# A nanobody against the strands of a LytTR family regulator

The starting design is a nanobody of 116 residues, modelled against the strands and adjoining loops of a LytTR family transcriptional regulator from Emticicia.

Target: MMIQEPLLQLGWRTKIDPFTILFMRADSNYTEVHLNNGNMILSATSLGRLAKRLPSCQFIRPNRSVLVNLDFLTEYQRRDKSIKLNNNEVIQVSRRRTKQVTRSINTY

Starting nanobody: QVQLQESGGGLVQAGGSLRLSCVASGRTFGLIGMVWFRQAPGKERKFVAAILEEDIVYAESVKGRFTISRDNAKNTVHLQMNSLKPEDTAVYYCHSNLEETFESYWGKGTQVTVSS

Predicted starting complex, target first:
Amino acid sequence: MMIQEPLLQLGWRTKIDPFTILFMRADSNYTEVHLNNGNMILSATSLGRLAKRLPSCQFIRPNRSVLVNLDFLTEYQRRDKSIKLNNNEVIQVSRRRTKQVTRSINTY
Amino acid sequence: QVQLQESGGGLVQAGGSLRLSCVASGRTFGLIGMVWFRQAPGKERKFVAAILEEDIVYAESVKGRFTISRDNAKNTVHLQMNSLKPEDTAVYYCHSNLEETFESYWGKGTQVTVSS
């Protein structure tokens, strides 16, 4: 993508390209940011706050603990309420979020 | 390009204290922060404490007992570990990322053993 303006700010001076994010996971009061190249960065910013800074058309929140980049989603199993990423990570979709997740995947 | 080296591990009785150090060398300008992890035998590596730019974060299991601090002049991060318990026995690793590439660097680890 040619636009660079919507970088994600992880800390005071740390910014990343959202397109490189594979998924993010909340752990207590910090967030693990997992990149598509296998690297992981910790952020002291909560998952909820980071999610608000990202385009909702590209990122979904299947449960309270995880945010996923739709570019890397490979499967959605509606019966099992699970999604799979290109690294074979399997993430459960909470019951409350199933309708929203289905809609986001169908329109992506 | 970046090397991380831990020191300060050892054998200590429960209730005791140790102070770990992680020294960064090489092209250290642009490191995002410093993170301590630990790994007990046969277990996953687990987060302990971090300095991430201006923020300090602790795992719940160590809050109030461990203190992380930075010596900016020496590119060194310290982990003061007080009130040690046998459950704190592990190899302690320091970790950082380069800001430009987000490439991860790990130290070789330092053993901490807490006897009852």

Numbering runs sequentially along each chain and follows no antibody scheme. The binder's V35, F37, F47, L52 and V57 cover a largely hydrophobic patch around target Y30, M40 and L42. In CDR2, E53 meets the target turn from G11 to T14. In CDR3, F102 lies against target T14, I16, L35 and I41, while N97 and S104 hydrogen-bond to target M40 and N39, respectively.

All structures and outcomes here come from computation, with no affinity measured. Each round mutates the parent, the best design so far, and is judged against it.

## CDR3 and the target strand around N39

Round 1 combines F102E with E103N and is predicted to be strongly deleterious. In the parent, F102 provides nonpolar contact and a backbone hydrogen bond to target N39, which the binder's E103 only grazes. The variant has no reliable binding mode. Placing a carboxylate among hydrophobic side chains is the likelier fault, although the mutations are not separated.

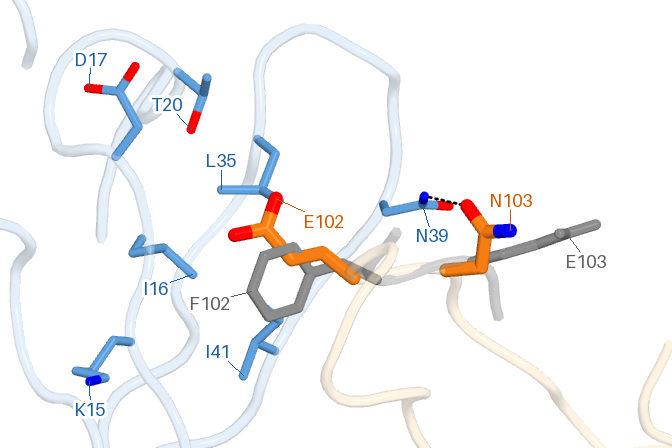
F102E and E103N near target I16, L35, N39 and I41, with old side chains in gray, new ones in orange and target residues in blue. Dashes in these pictures mark polar contacts in a single prediction; the discussion ignores those that don't recur across predictions.

Round 2 pairs E53P with S104Q, and the prediction is beneficial. Proline gives up the glutamate's hydrogen bonds to the target turn. At binder position 104, serine bonds only to target N39, whereas the longer glutamine reaches the backbone of target G38 and M40 and holds N39 through its own backbone. The binder's H95 also engages target M40, while its L52 leaves target L42. Better bonding along the strand plausibly explains the gain, and this variant becomes the parent.

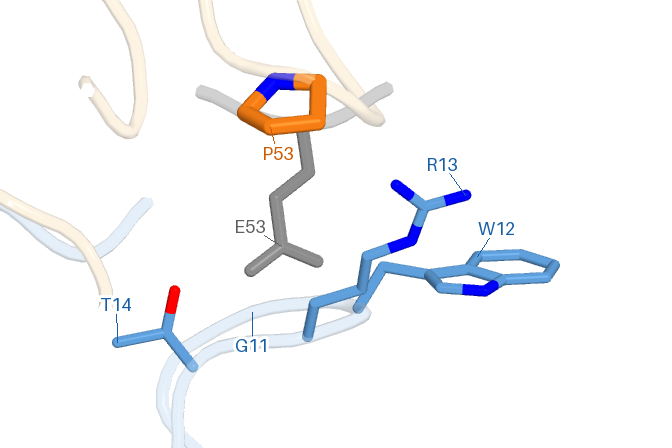
E53P beside target G11, W12, R13 and T14.

In round 3, Q104L is predicted to be severely deleterious. Leucine is similar in size to glutamine but has no amide to offer the backbone of target G38 and M40, and the nanobody can no longer be placed with confidence. The position appears to need polarity, so Q104 stays.

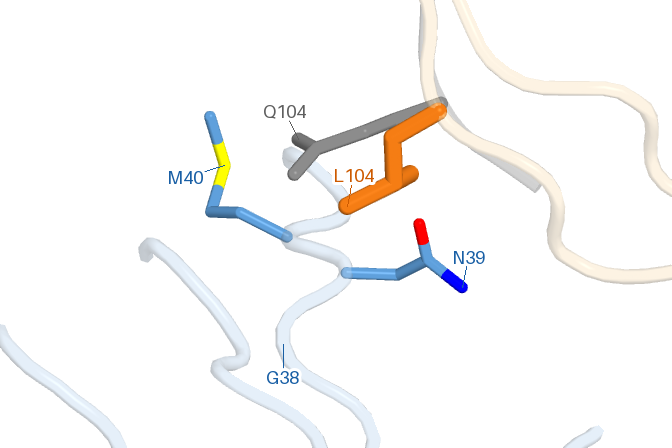
Q104L, overlaid on the parent's pose, with target G38, N39 and M40.

Round 4 introduces E54L, N97W, F102W and E103P, a set computed to be strongly deleterious. In the parent, E54 touches target G11 and W12, N97 bonds to the backbone of target M40, and F102 meets target T14, I16 and I41. No dependable complex emerges for the variant. The tryptophans may crowd the strand and proline may distort CDR3, but no single mutation can be blamed.

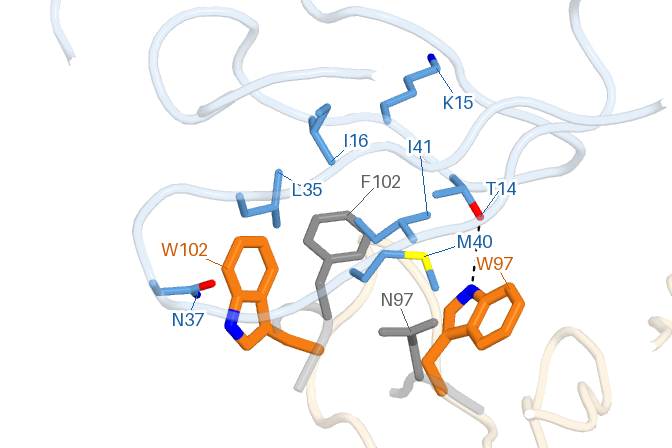
F102W and N97W near target T14, I16, L35, M40 and I41.

Round 5 makes F102T alone, with a strongly deleterious predicted effect. Small, partly polar threonine probably cannot replace the ring's coverage of target T14, I16 and I41, and the model finds no convincing fit. The parent keeps F102.

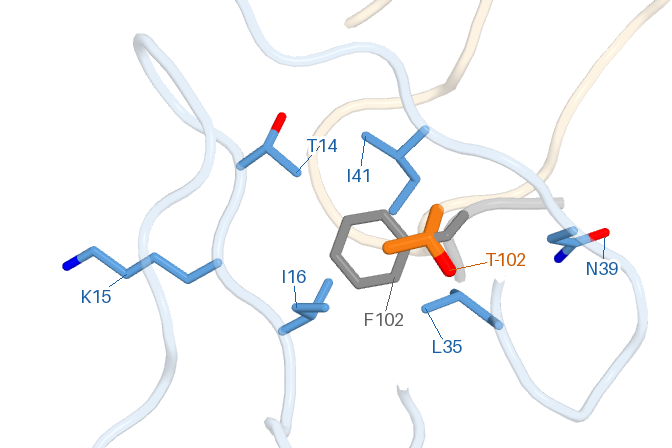
F102T facing target T14, I16, L35 and I41.

## CDR2 and CDR3 around the turn and the hydrophobic patches

Round 6, the reversion P53E, is predicted to be neutral. Where proline has no lasting contact, glutamate recovers hydrogen bonds to target W12, R13 and T14. The binder's L52 returns to target L42 and S43, and its Y58 backbone bonds to target N29. The cost of stripping water from a carboxylate may offset these additions. The parent retains P53, but the comparison is informative: this variant differs from the start only by S104Q, which points to that mutation as the source of the gain in round 2.

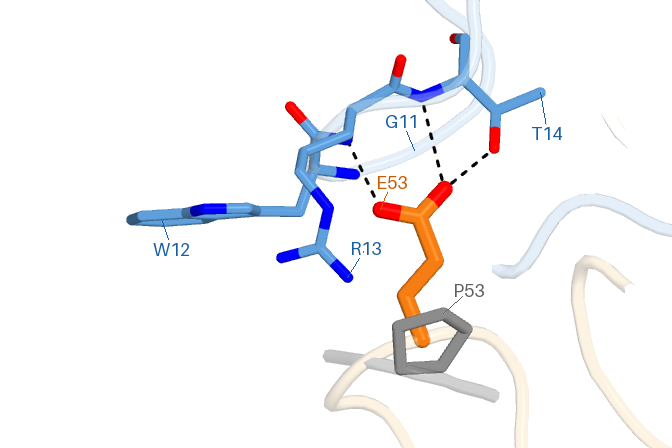
P53E at the turn formed by target G11, W12, R13 and T14.

N97L and F102W, in round 7, are together predicted to be highly deleterious. Leucine cannot reproduce asparagine's hydrogen bond to the backbone of target M40, and tryptophan may be too large for the site beside target I16 and I41. Either could explain why no trustworthy arrangement is found, and both are dropped.

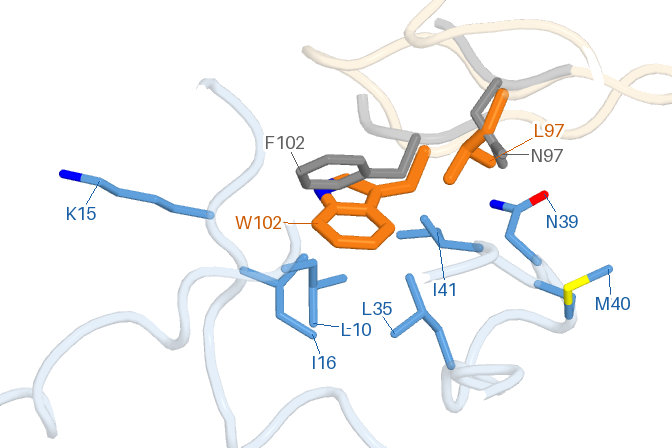
F102W and N97L, overlaid on the parent's pose, near target I16, L35, M40 and I41.

Round 8 tests L52T, and the computed effect is sharply deleterious. In this parent L52 only brushes target L42 and A44, yet the variant lacks a well-defined position on the target. Such light contacts do not explain the loss; leucine may also help shape CDR2. It is retained.

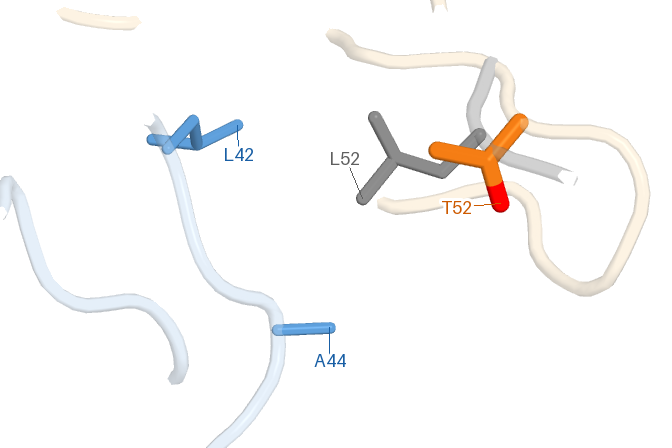
L52T, overlaid on the parent's pose, beside target L42 and A44.

Round 9 joins F102I to Q104L and is predicted to be strongly deleterious. It removes both the ring against target I16 and I41 and the amide bonded to target G38 and M40, leaving no credible complex. Since Q104L is damaging alone, this discarded pair says little about isoleucine at position 102.

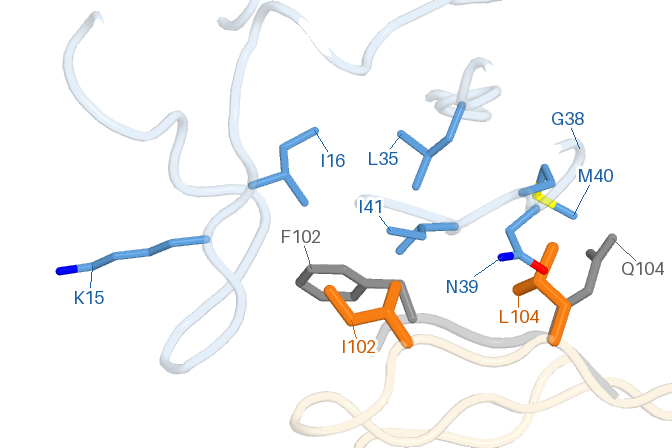
F102I and Q104L, overlaid on the parent's pose, with target I16, L35 and G38 to I41.

In round 10, the prediction for E99L is severely deleterious. The parent's E99 makes only glancing contact with target R13, but the variant cannot be reliably positioned. Lost attraction between glutamate and arginine could matter in this background, though the contacts alone do not account for the result. The parent stands.

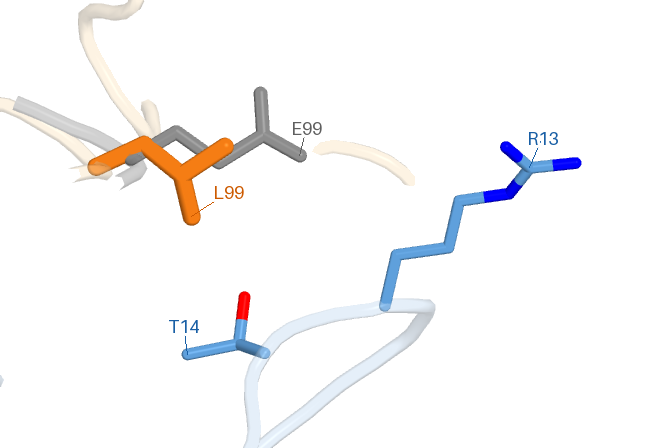
E99L near target R13 and T14.

Round 11 brings together P53E, E54D, E99L and F102L, and is predicted to be beneficial. The restored E53 hydrogen-bonds to the turn and forms a salt bridge with target R13, while the shorter D54 eases away from target G11 and W12. L99 now rests against target R13 and T14. L102 keeps the ring's contacts with target I16 and I41, exchanging T14 for L35.

All four mutations pass into the new parent, and none can take sole credit. E99L, so costly alone, is tolerated here, perhaps because E53 takes over as the acidic partner of target R13.

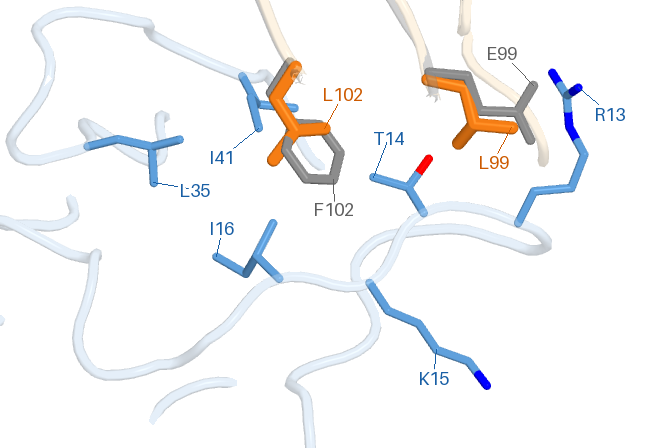
F102L and E99L against target R13, T14, I16, L35 and I41.

## The rim of the interface in CDR3 and CDR1

Round 12 makes T101I, which is predicted to be strongly deleterious. Neither side chain touches the target steadily, but other contacts shift. Binder L99 moves from target R13 toward I16, binder L102 loses target I16 while gaining a backbone bond to N39, and binder H95 no longer leans on target M40. An indirect effect on the shape of CDR3 seems likely, and T101 stays.

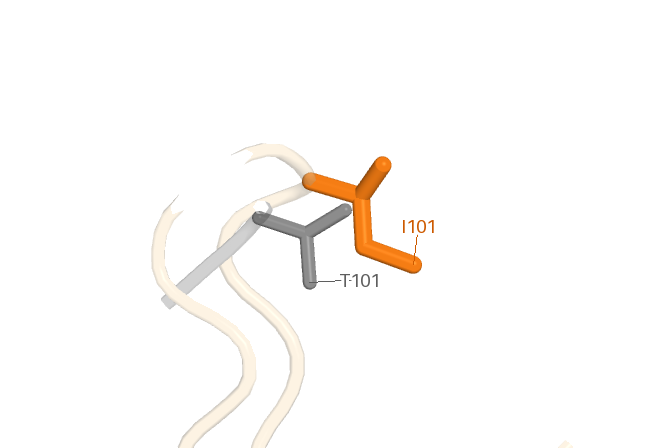
T101I, with no target residue close enough to be drawn.

G33N, in round 13, is computed to be beneficial. Glycine makes no persistent contact from this CDR1 position, whereas asparagine hydrogen-bonds to the backbone of target L42. This extends the polar contacts along the strand already held by the binder's N97 and Q104, apparently outweighing the lost contact between binder L102 and target I41. N33 is carried forward.

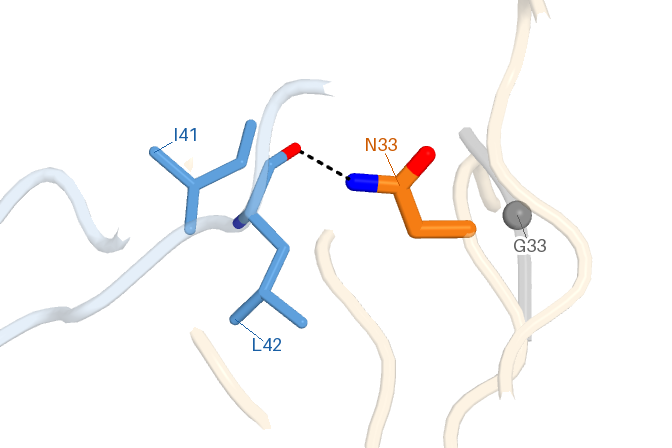
G33N beside target I41 and L42.

## The acidic stretch of CDR2 and its neighbours

Round 14 applies D54E, D55E, L99R and L102F, with a deleterious predicted result. E54 touches target W12 but lacks the aspartate's bond to its backbone, and E55 sits more firmly on target A44. R99 trades leucine's packing for a hydrogen bond to target T14, while F102 adds contact with target T14 and I41. The salt bridge from binder E53 to target R13 disappears, possibly disturbed by the new positive charge nearby. The individual effects cannot be separated, and the set is not kept.

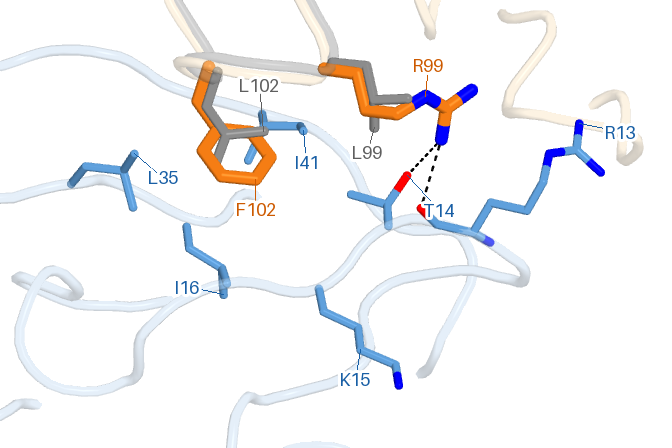
L102F and L99R near target R13, T14, I16, L35 and I41.

In round 15, A59T is predicted to be neutral. Neither alanine nor threonine holds a contact with the target, consistent with a peripheral site that has room for either. The parent keeps A59.

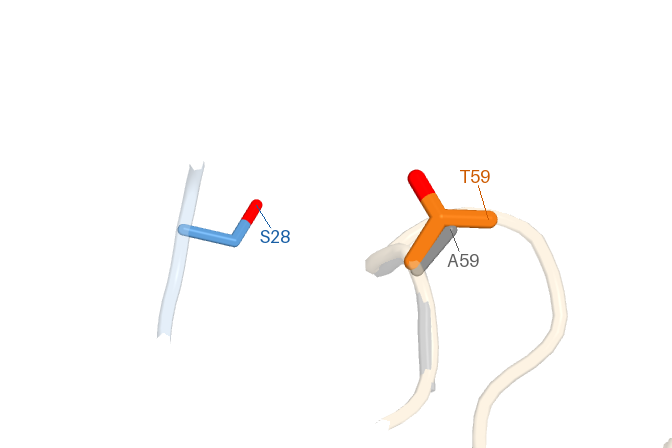
A59T near target S28.

Round 16 reverses a charge with E53R and is predicted to be strongly deleterious. Arginine touches only target W12, giving up the salt bridge to R13 and the hydrogen bonds to R13 and T14. The binder's I32, L52 and D54 also lose contacts, and new ones from F47 to target D27 and Q104 to target M40 do not compensate. Because proline is tolerated here in an earlier parent, repulsion from target R13 or excess bulk probably matters beyond the missing bonds. E53 remains.

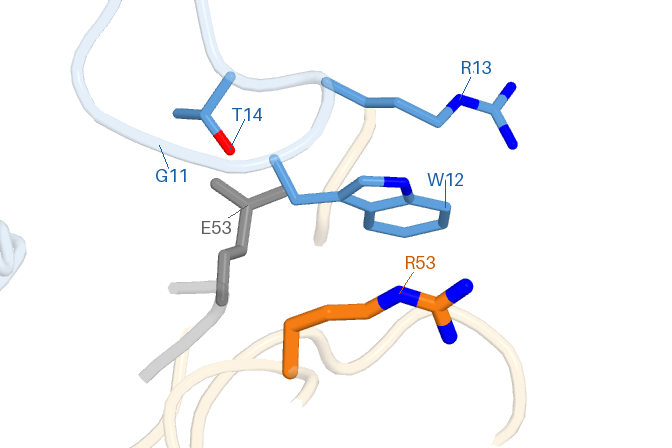
E53R beside target G11, W12, R13 and T14.

## The assembled interface

The best design overall is that of round 13, carrying G33N, E54D, E99L, F102L and S104Q. It is predicted to be far better than the start, and its interface is modelled with confidence.

Final nanobody: QVQLQESGGGLVQAGGSLRLSCVASGRTFGLINMVWFRQAPGKERKFVAAILEDDIVYAESVKGRFTISRDNAKNTVHLQMNSLKPEDTAVYYCHSNLLETLEQYWGKGTQVTVSS

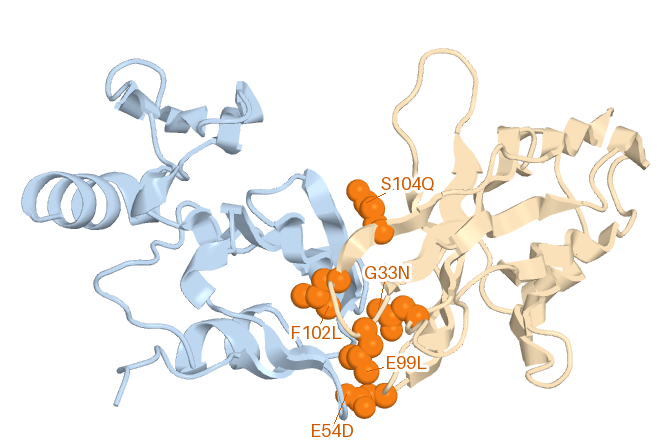
The whole final complex, with the target in pale blue, the binder in pale orange and side chains that differ from the start as orange spheres.

The predictions favor amide side chains that bond to the target's backbone between G38 and L42: glutamine at binder position 104 and asparagine at 33, with asparagine at 97 supported less directly. Beside them, they favor leucine or phenylalanine at 102, facing the patch around target I16 and L35. The binder's V35, F37, F47, L52 and V57 supply nonpolar cover for target Y30, M40 and L42, although only L52 is tested.

At the turn around target R13, the favored combination is the binder's E53 and D54 with L99, a leucine that succeeds only alongside other changes. The predictions argue against arginine at binder position 53, leucine at 104, threonine at 52 or 102, and isoleucine at 101, where even a residue without steady target contact appears to influence how its neighbours fit.